Nanobody variants against a stress-induced protein from Anaerobacillus

A phenylalanine on a helix of the Anaerobacillus stress-induced protein lay at the centre of the modelled binding site, surrounded by side chains from the framework and all three CDR loops of a nanobody. Every structure and outcome here was computed, and none was confirmed by experiment.

Target sequence: MGHNDFEKLVQIQVEIADQIIAIENEIEYYEKLEKELVLKRDRELHKKALGCKDEQVETEFAIHYIQVKLQQKKELYDHLRKAFQHRSEEYVQTFCG

Starting nanobody: QVQLVETGGGLVQAGGSLRLSCAASGSTSSIFLMGWFRQAPGKEREFVATISWDSDPTYYADSVKGRFTISRDNGKNMVYLQMHSLKPEDTAIYYCAALVVVNIGRVEFAFYWGQGTQVTVSS

Here is the predicted structure of the unmutated complex.
């Protein structure tokens, strides 16, 4: 492995780390939004039980959108975490070993 | 800009099966989710099932889990609801719905609805 290959491995590792941080922030954002939508849905259901007309079936649909996005982000997060660990091990074996 | 047309409703005896179909047309590349909702006489419209357009997640109302299956055929722009073990309480107008994300940079939605198809389950 030449000096340029070392720099490429380091740059790839930094890019993966940056993606992990971005995904963590996105997961936190969507989890907060999911909580807010679930509370909205529960308020809408409570109003229906009291006889108030507040039909928000679209809130349920929106919750499912958020849940799909969360699943996708969590899967990508897990993949990136594994890739980061694997390349860290390769780095040690290749350059410290 | 999405049009949805439901078919496959009808009269069936309790314990029977039906398969509902929903044909999507128009700007279908923008669809993120498709779903089925239903409205029984004198009741509010309620969620039944949701399917992701390009990924795996599906969601079901508790009342239909294990009995109903939502599926899709993206090549035909079709979504299906396979219904088994039908009960009289499943009697409703079933609506196909699509969720479109209006702005990629913001979480804003447009919702499109079909005209509905009647399902009647007799005892």
């Amino acid at each position: 492995m030449g000096h340029n290959d070392f720099e490429k491995l380091v740059q790839i590792q930094v890019e993966i780390a940056d993606q992990i941080i971005a995904i963590e922030n996105e997961i936190e954002y969507y989890e907060k939004l999911e909580k807010e939508l679930v509370l909205k849905r529960d308020r809408e259901l409570h109003k229906k039980a009291l006889g108030c007309k507040d039909e928000q079936v679209e809130t349920e649909f929106a919750i499912h959108y958020i849940q799909v996005k969360l699943q996708q982000k969590k899967e990508l997060y897990d993949h990136l975490r594994k890739a980061f660990q694997h390349r860290s091990e390769e780095y040690v074996q290749t350059f410290c070993g | 800009q999405v049009q949805l047309v439901e078919t496959g409703g009808g009269l069936v005896q309790a314990g029977g099966s039906l398969r509902l179909s929903c044909a999507a047309s128009g700007s279908t590349s923008s669809i993120f989710l498709m779903g089925w909702f239903r409205q029984a006489p004198g009741k509010e419209r309620e969620f039944v099932a949701t399917i992701s357009w390009d990924s795996d997640p599906t969601y079901y109302a508790d009342s239909v889990k294990g009995r109903f299956t939502i599926s899709r055929d993206n090549g035909k722009n079709m979504v299906y609801l396979q219904m088994h073990s039908l009960k009289p309480e499943d009697t409703a107008i079933y609506y196909c719905a699509a969720l479109v994300v209006v702005n990629i940079g913001r979480v804003e939605f447009a919702f499109y609805w079909g005209q509905g198809t009647q399902v009647t389950v007799s005892s």

Residues are numbered sequentially along each chain, not by an antibody scheme. The central phenylalanine was target F61, with E58, H64, Y65 and V68 nearby. Each step mutated the running best, initially the starting nanobody.

1. F111R gave a far poorer predicted binder. In CDR3, F111 had rested against target E58 and F61, whereas the variant could not be placed with confidence. Arginine could in principle pair with the glutamate, but that apparently did not make up for losing the phenyl ring.

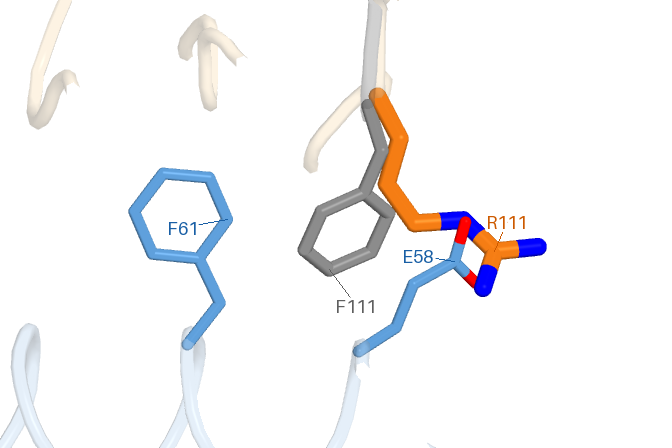
F111R is overlaid on the earlier pose, with the old side chain gray, the new one orange and target E58 and F61 blue. These views use one predicted model apiece and draw its polar contacts as dashes; the text goes by what most predictions agree on, which may be fewer bonds.

2. V101F/F111H also made a far poorer predicted binder, with no reliable binding mode. These CDR3 mutations enlarged the valine touching target Y65 and put a smaller, more polar ring in place of the one beside target F61. Either could have been responsible.

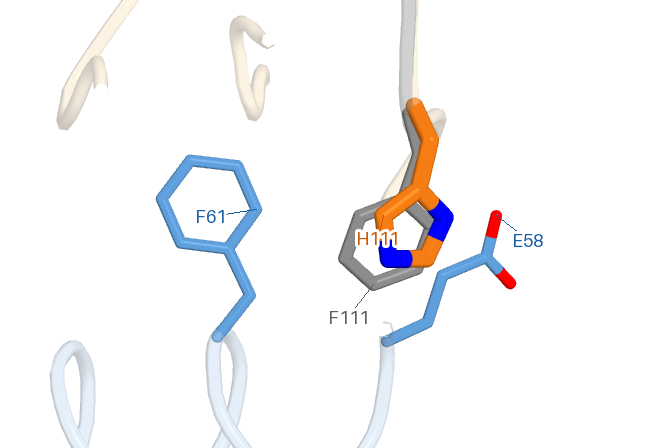
F111H is overlaid on the earlier pose beside target E58 and F61.

3. With A98L, the nanobody was a poorer predicted binder. This CDR3 alanine had only grazed target F61. Leucine offered more hydrophobic surface, yet the complex became uncertain, suggesting that there was little room for it.

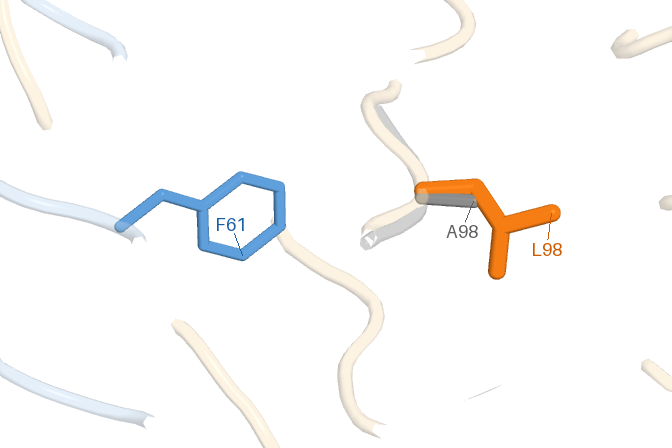
A98L appears near target F61, superimposed on the earlier pose.

4. L33F/A98L yielded a poorer predicted binder. Binder L33, in CDR1, had lain against target F61, H64 and Y65, and the variant had no dependable placement. Because A98L was unfavorable alone, the effect of a ring at position 33 remained unclear.

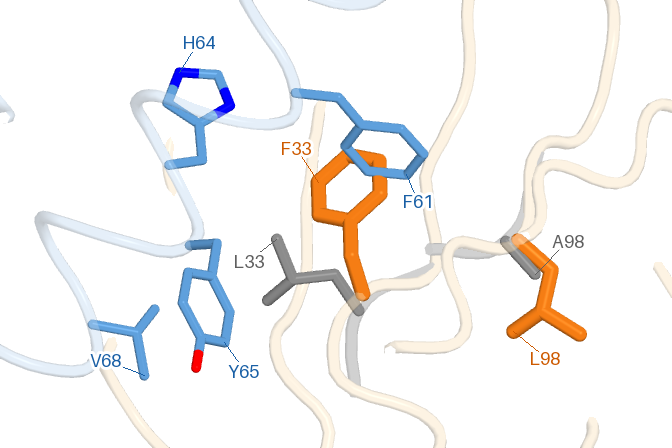
L33F/A98L is overlaid on the earlier pose with target F61, H64, Y65 and V68.

5. The Y59R/F109G variant was a poorer predicted binder. Y59 in CDR2 had covered target H64, Q67 and V68, while F109 in CDR3 had met target A62 and Y65. Lost aromatic packing at either position might explain the uncertain complex, as might the flexibility of glycine.

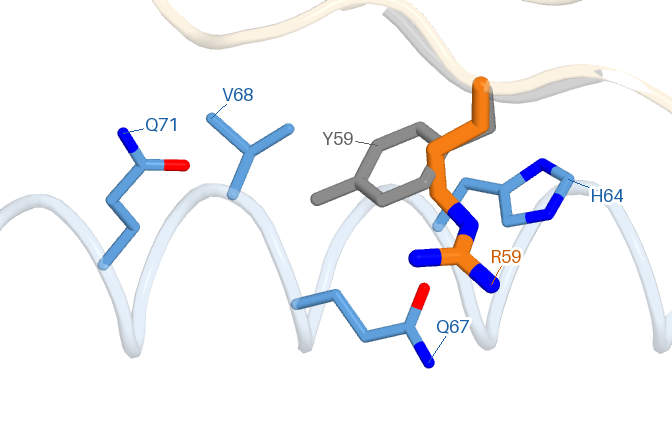
Y59R is superimposed on the earlier pose near target H64, Q67, V68 and Q71.

6. A98F produced a poorer predicted binder. An aromatic ring might have stacked with target F61, which the alanine scarcely reached, but no convincing arrangement emerged. As with leucine, bulk was the likely difficulty.

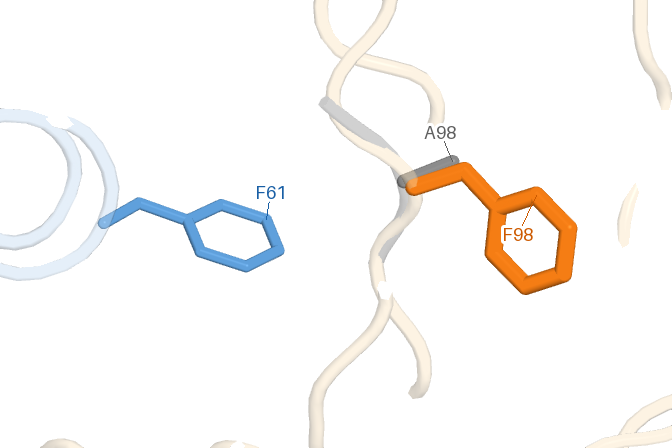
A98F is shown on the earlier pose beside target F61.

7. F111M left the nanobody a far poorer predicted binder, without a trustworthy pose. Methionine is nonpolar but flexible, so the contact with target E58 and F61 seemed to depend on the flat, rigid shape of phenylalanine and not simply its hydrophobicity.

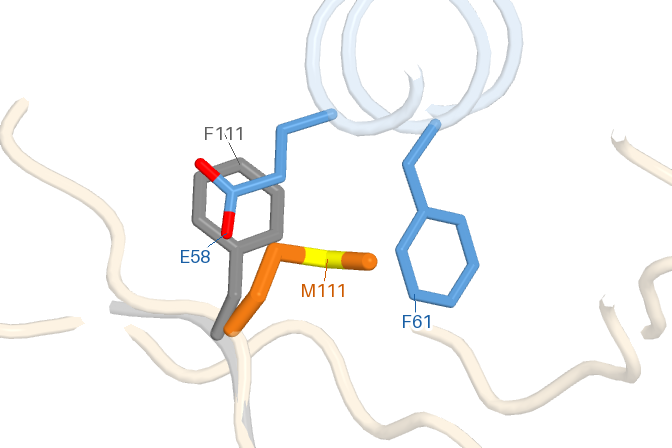
F111M is laid over the earlier pose next to target E58 and F61.

8. A98V resulted in a poorer predicted binder. Even this modest enlargement at the edge of target F61 left the docking unresolved, perhaps because valine branches close to the backbone and crowded the base of CDR3.

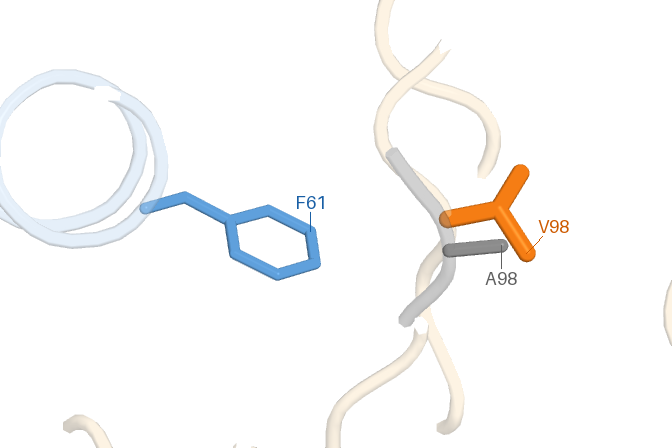
A98V is shown with target F61.

9. A98M likewise gave a poorer predicted binder that could not be positioned reliably. Branched, aromatic and flexible replacements had all fared worse than alanine, which pointed to a size limit at this position near target F61.

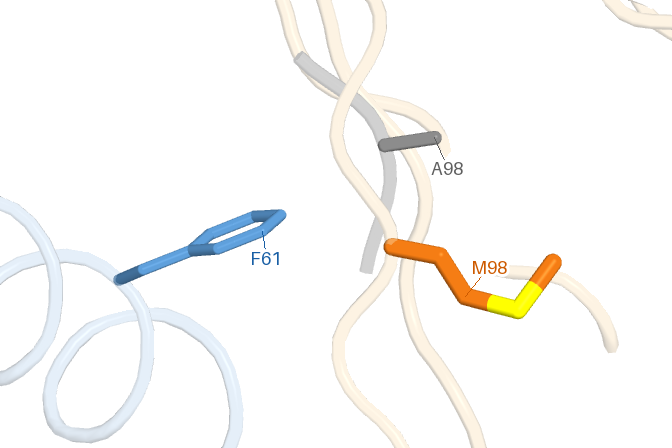
A98M appears beside target F61.

10. M34V/S52P made a poorer predicted binder. M34 in CDR1 and S52 in CDR2 had only brushed target F61 and V68, respectively, so direct contacts hardly explained the loss of a clear pose. Either mutation may have disturbed the nanobody's own structure.

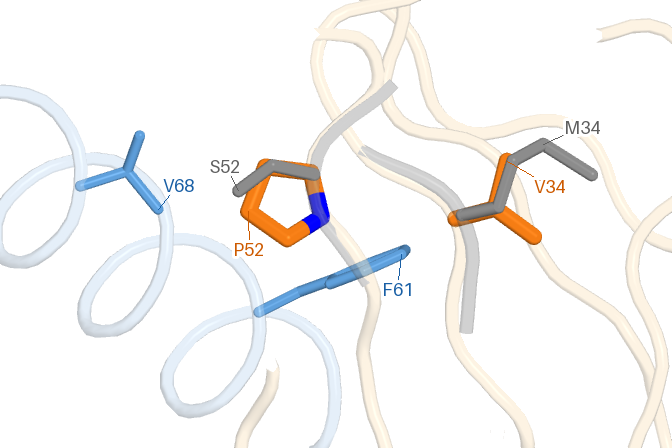
M34V/S52P is overlaid on the earlier pose with target F61 and V68.

11. After F111N, the nanobody was a poorer predicted binder, again of uncertain placement. A small amide presumably could not replace the ring against target E58 and F61. The contacts did not explain why the penalty was milder than with arginine or methionine.

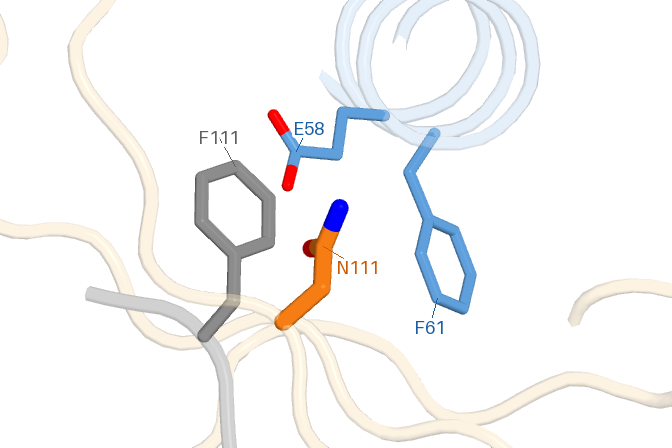
F111N is drawn with target E58 and F61.

12. Y59H/F109R produced a poorer predicted binder, and the starting design remained the running best. The pair shrank the ring lying over target H64, Q67 and V68 and introduced a charge where phenylalanine had met target A62 and Y65. No reliable complex resulted, and the two effects could not be separated.

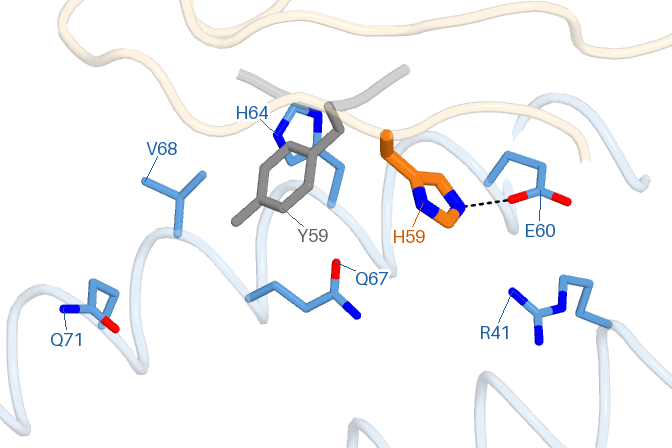
Y59H is shown among target residues including H64, Q67, V68 and Q71.

13. P57I gave a better predicted binder and was carried forward. The CDR2 proline had touched target V68; isoleucine kept that contact and extended to target Q71, a helical turn farther along. Elsewhere, framework E44 gained a salt bridge to target K48. The longer reach of a nonpolar side chain probably helped, although releasing proline's backbone constraint may also have mattered.

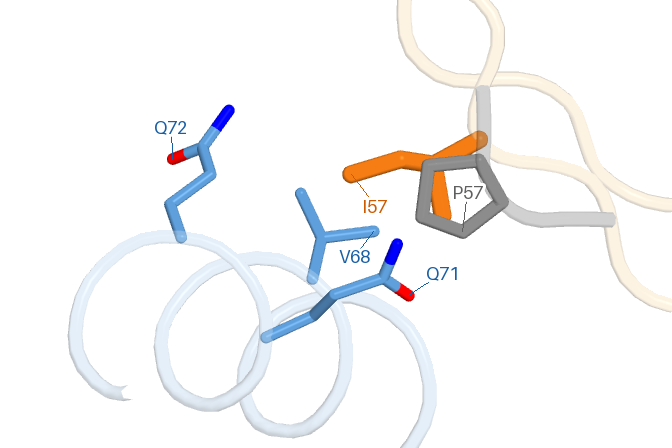
P57I appears with target V68, Q71 and Q72.

14. Adding V107L made a better predicted binder, which became the running best. In CDR3, valine had contacted target Y29, L33 and Y65, whereas leucine lay against target L33, E36 and L37. Binder I104 gained contacts with target L33 and Y65, and binder L99 with target A62. This broader packing apparently outweighed the loss of a hydrogen bond from binder T50 to target H64.

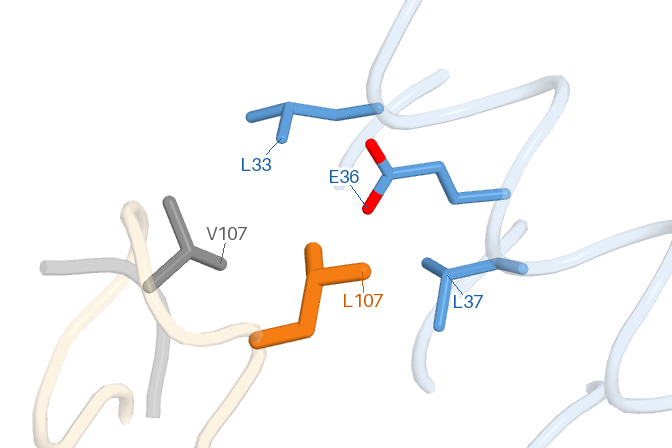
V107L is shown with target L33, E36 and L37, the old binder laid onto the new pose.

15. L99F/F111Y was a far poorer predicted binder than the running best. In CDR3, L99 had fitted against target F61, A62 and Y65, and F111 against target E58 and F61. Both mutations added bulk around the central phenylalanine, so crowding may explain the lack of a credible pose, though neither could be blamed individually.

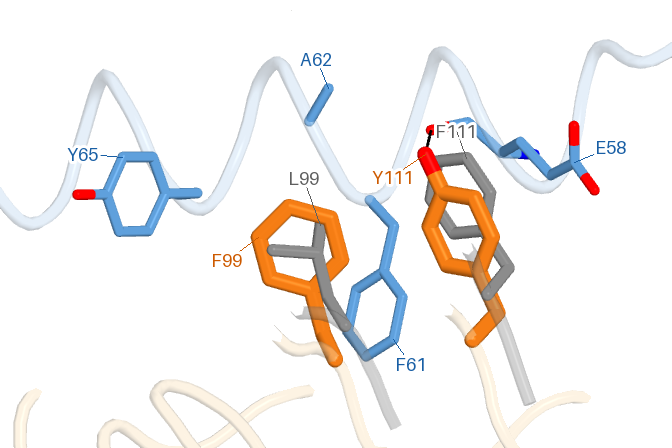
L99F/F111Y is drawn with target E58, F61, A62 and Y65.

16. L33M/S52A yielded a better predicted binder, and both mutations were kept. Methionine in CDR1 retained the contacts with target F61, H64 and Y65 and also reached V68. Alanine in CDR2 touched that same valine, as serine had in the running best. Binder T50 regained its hydrogen bond to target H64 but no longer packed against it. Binder S55 and I57 lost their contacts with target Q72, and binder E44 came near the like-charged target D54. More nonpolar cover for V68 plausibly outweighed these costs, but neither mutation was tested alone.

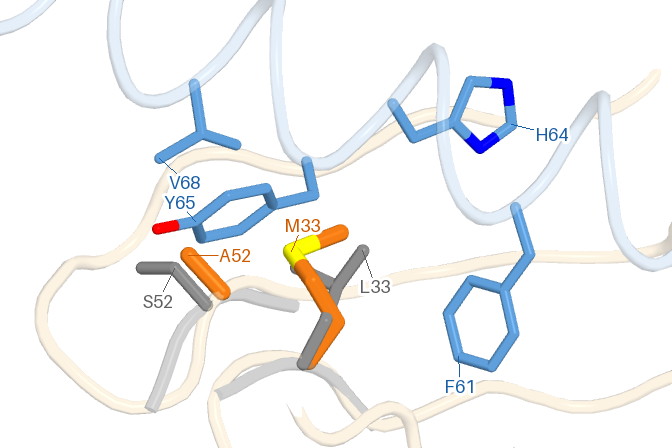
L33M/S52A appears with target F61, H64, Y65 and V68.

17. With L107G, the design was a poorer predicted binder. Glycine gave up the packing against target L33, E36 and L37 and merely skimmed target Y29 and L33. Binder I104 also lost its contacts with target L33 and Y65. New backbone hydrogen bonds from binder I104 and G105 to target Y29 apparently could not compensate.

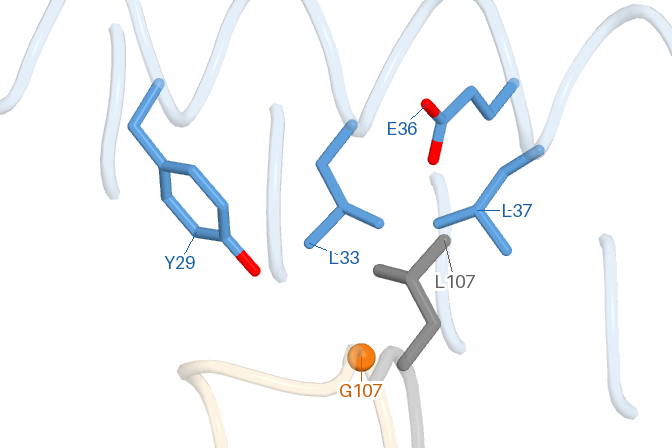
L107G is shown beside target Y29, L33, E36 and L37.

18. D54G/I57L, both in CDR2, gave a poorer predicted binder. Binder D54 had formed a hydrogen bond to target Q72, while glycine made no lasting contact. Leucine met target V68 and Q71 just as isoleucine had. The missing bond or a looser loop was a plausible cause, although the changed shape at position 57 could not be excluded.

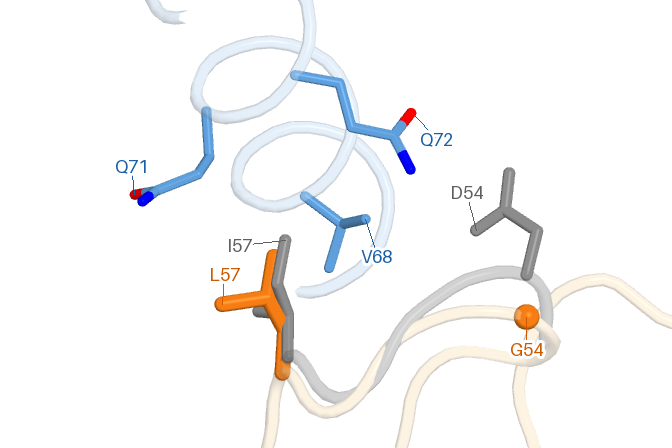
D54G/I57L is drawn with target V68, Q71 and Q72.

19. L107F made a poorer predicted binder and was not kept. Phenylalanine touched target L33, E36 and L37, as leucine had, so the contacts alone did not explain the result. The rigid ring may have fitted this helical surface less closely.

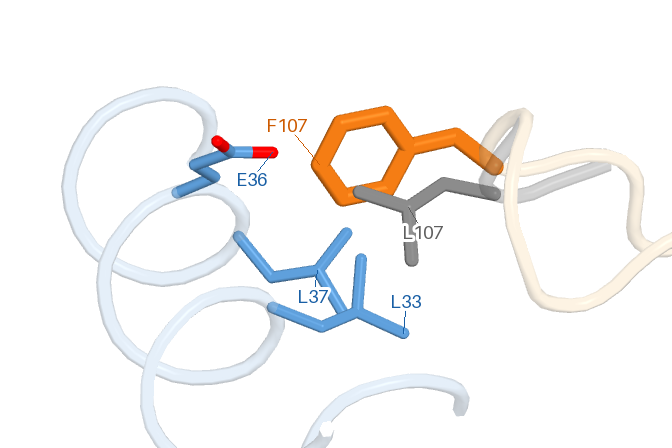
L107F appears against target L33, E36 and L37.

The best design overall came from step 16 and carried L33M/S52A/P57I/V107L. It was a far better predicted binder than the start, with an interface modelled at moderate confidence.

Final nanobody: QVQLVETGGGLVQAGGSLRLSCAASGSTSSIFMMGWFRQAPGKEREFVATIAWDSDITYYADSVKGRFTISRDNGKNMVYLQMHSLKPEDTAIYYCAALVVVNIGRLEFAFYWGQGTQVTVSS

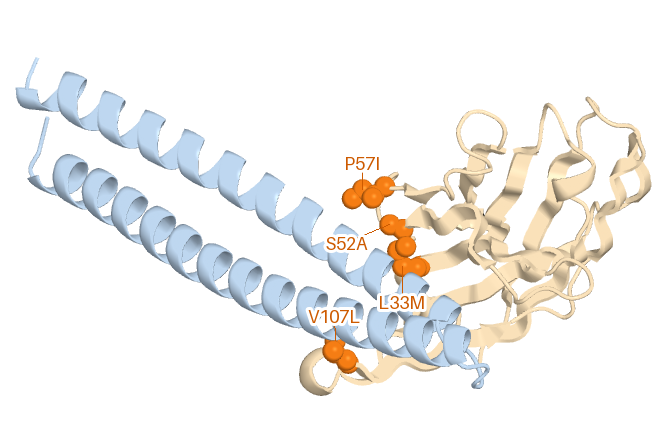
The whole final complex is shown with the target pale blue, the binder pale orange and the side chains that differ from the start as orange spheres.

The predictions favored a closely fitted, largely nonpolar surface around target F61 and Y65. Binder M33, F37, A97, L99 and F111 enclosed the phenylalanine, while F32, V101, I104 and F109 helped cover the tyrosine. Single mutations supported phenylalanine at binder position 111, a small alanine at 98, isoleucine at 57 beside target V68 and Q71, and leucine at 107 against target L33, E36 and L37. Methionine at 33 with alanine at 52, and the aromatics at 59 and 109, were supported only as pairs. Hydrogen bonds from binder T50, D54 and W113 to target H64, Q72 and E58, respectively, bordered this packing. The predictions argued against replacing binder F111, enlarging A98, putting glycine or phenylalanine at 107, or exchanging Y59 and F109 together for polar or very small residues.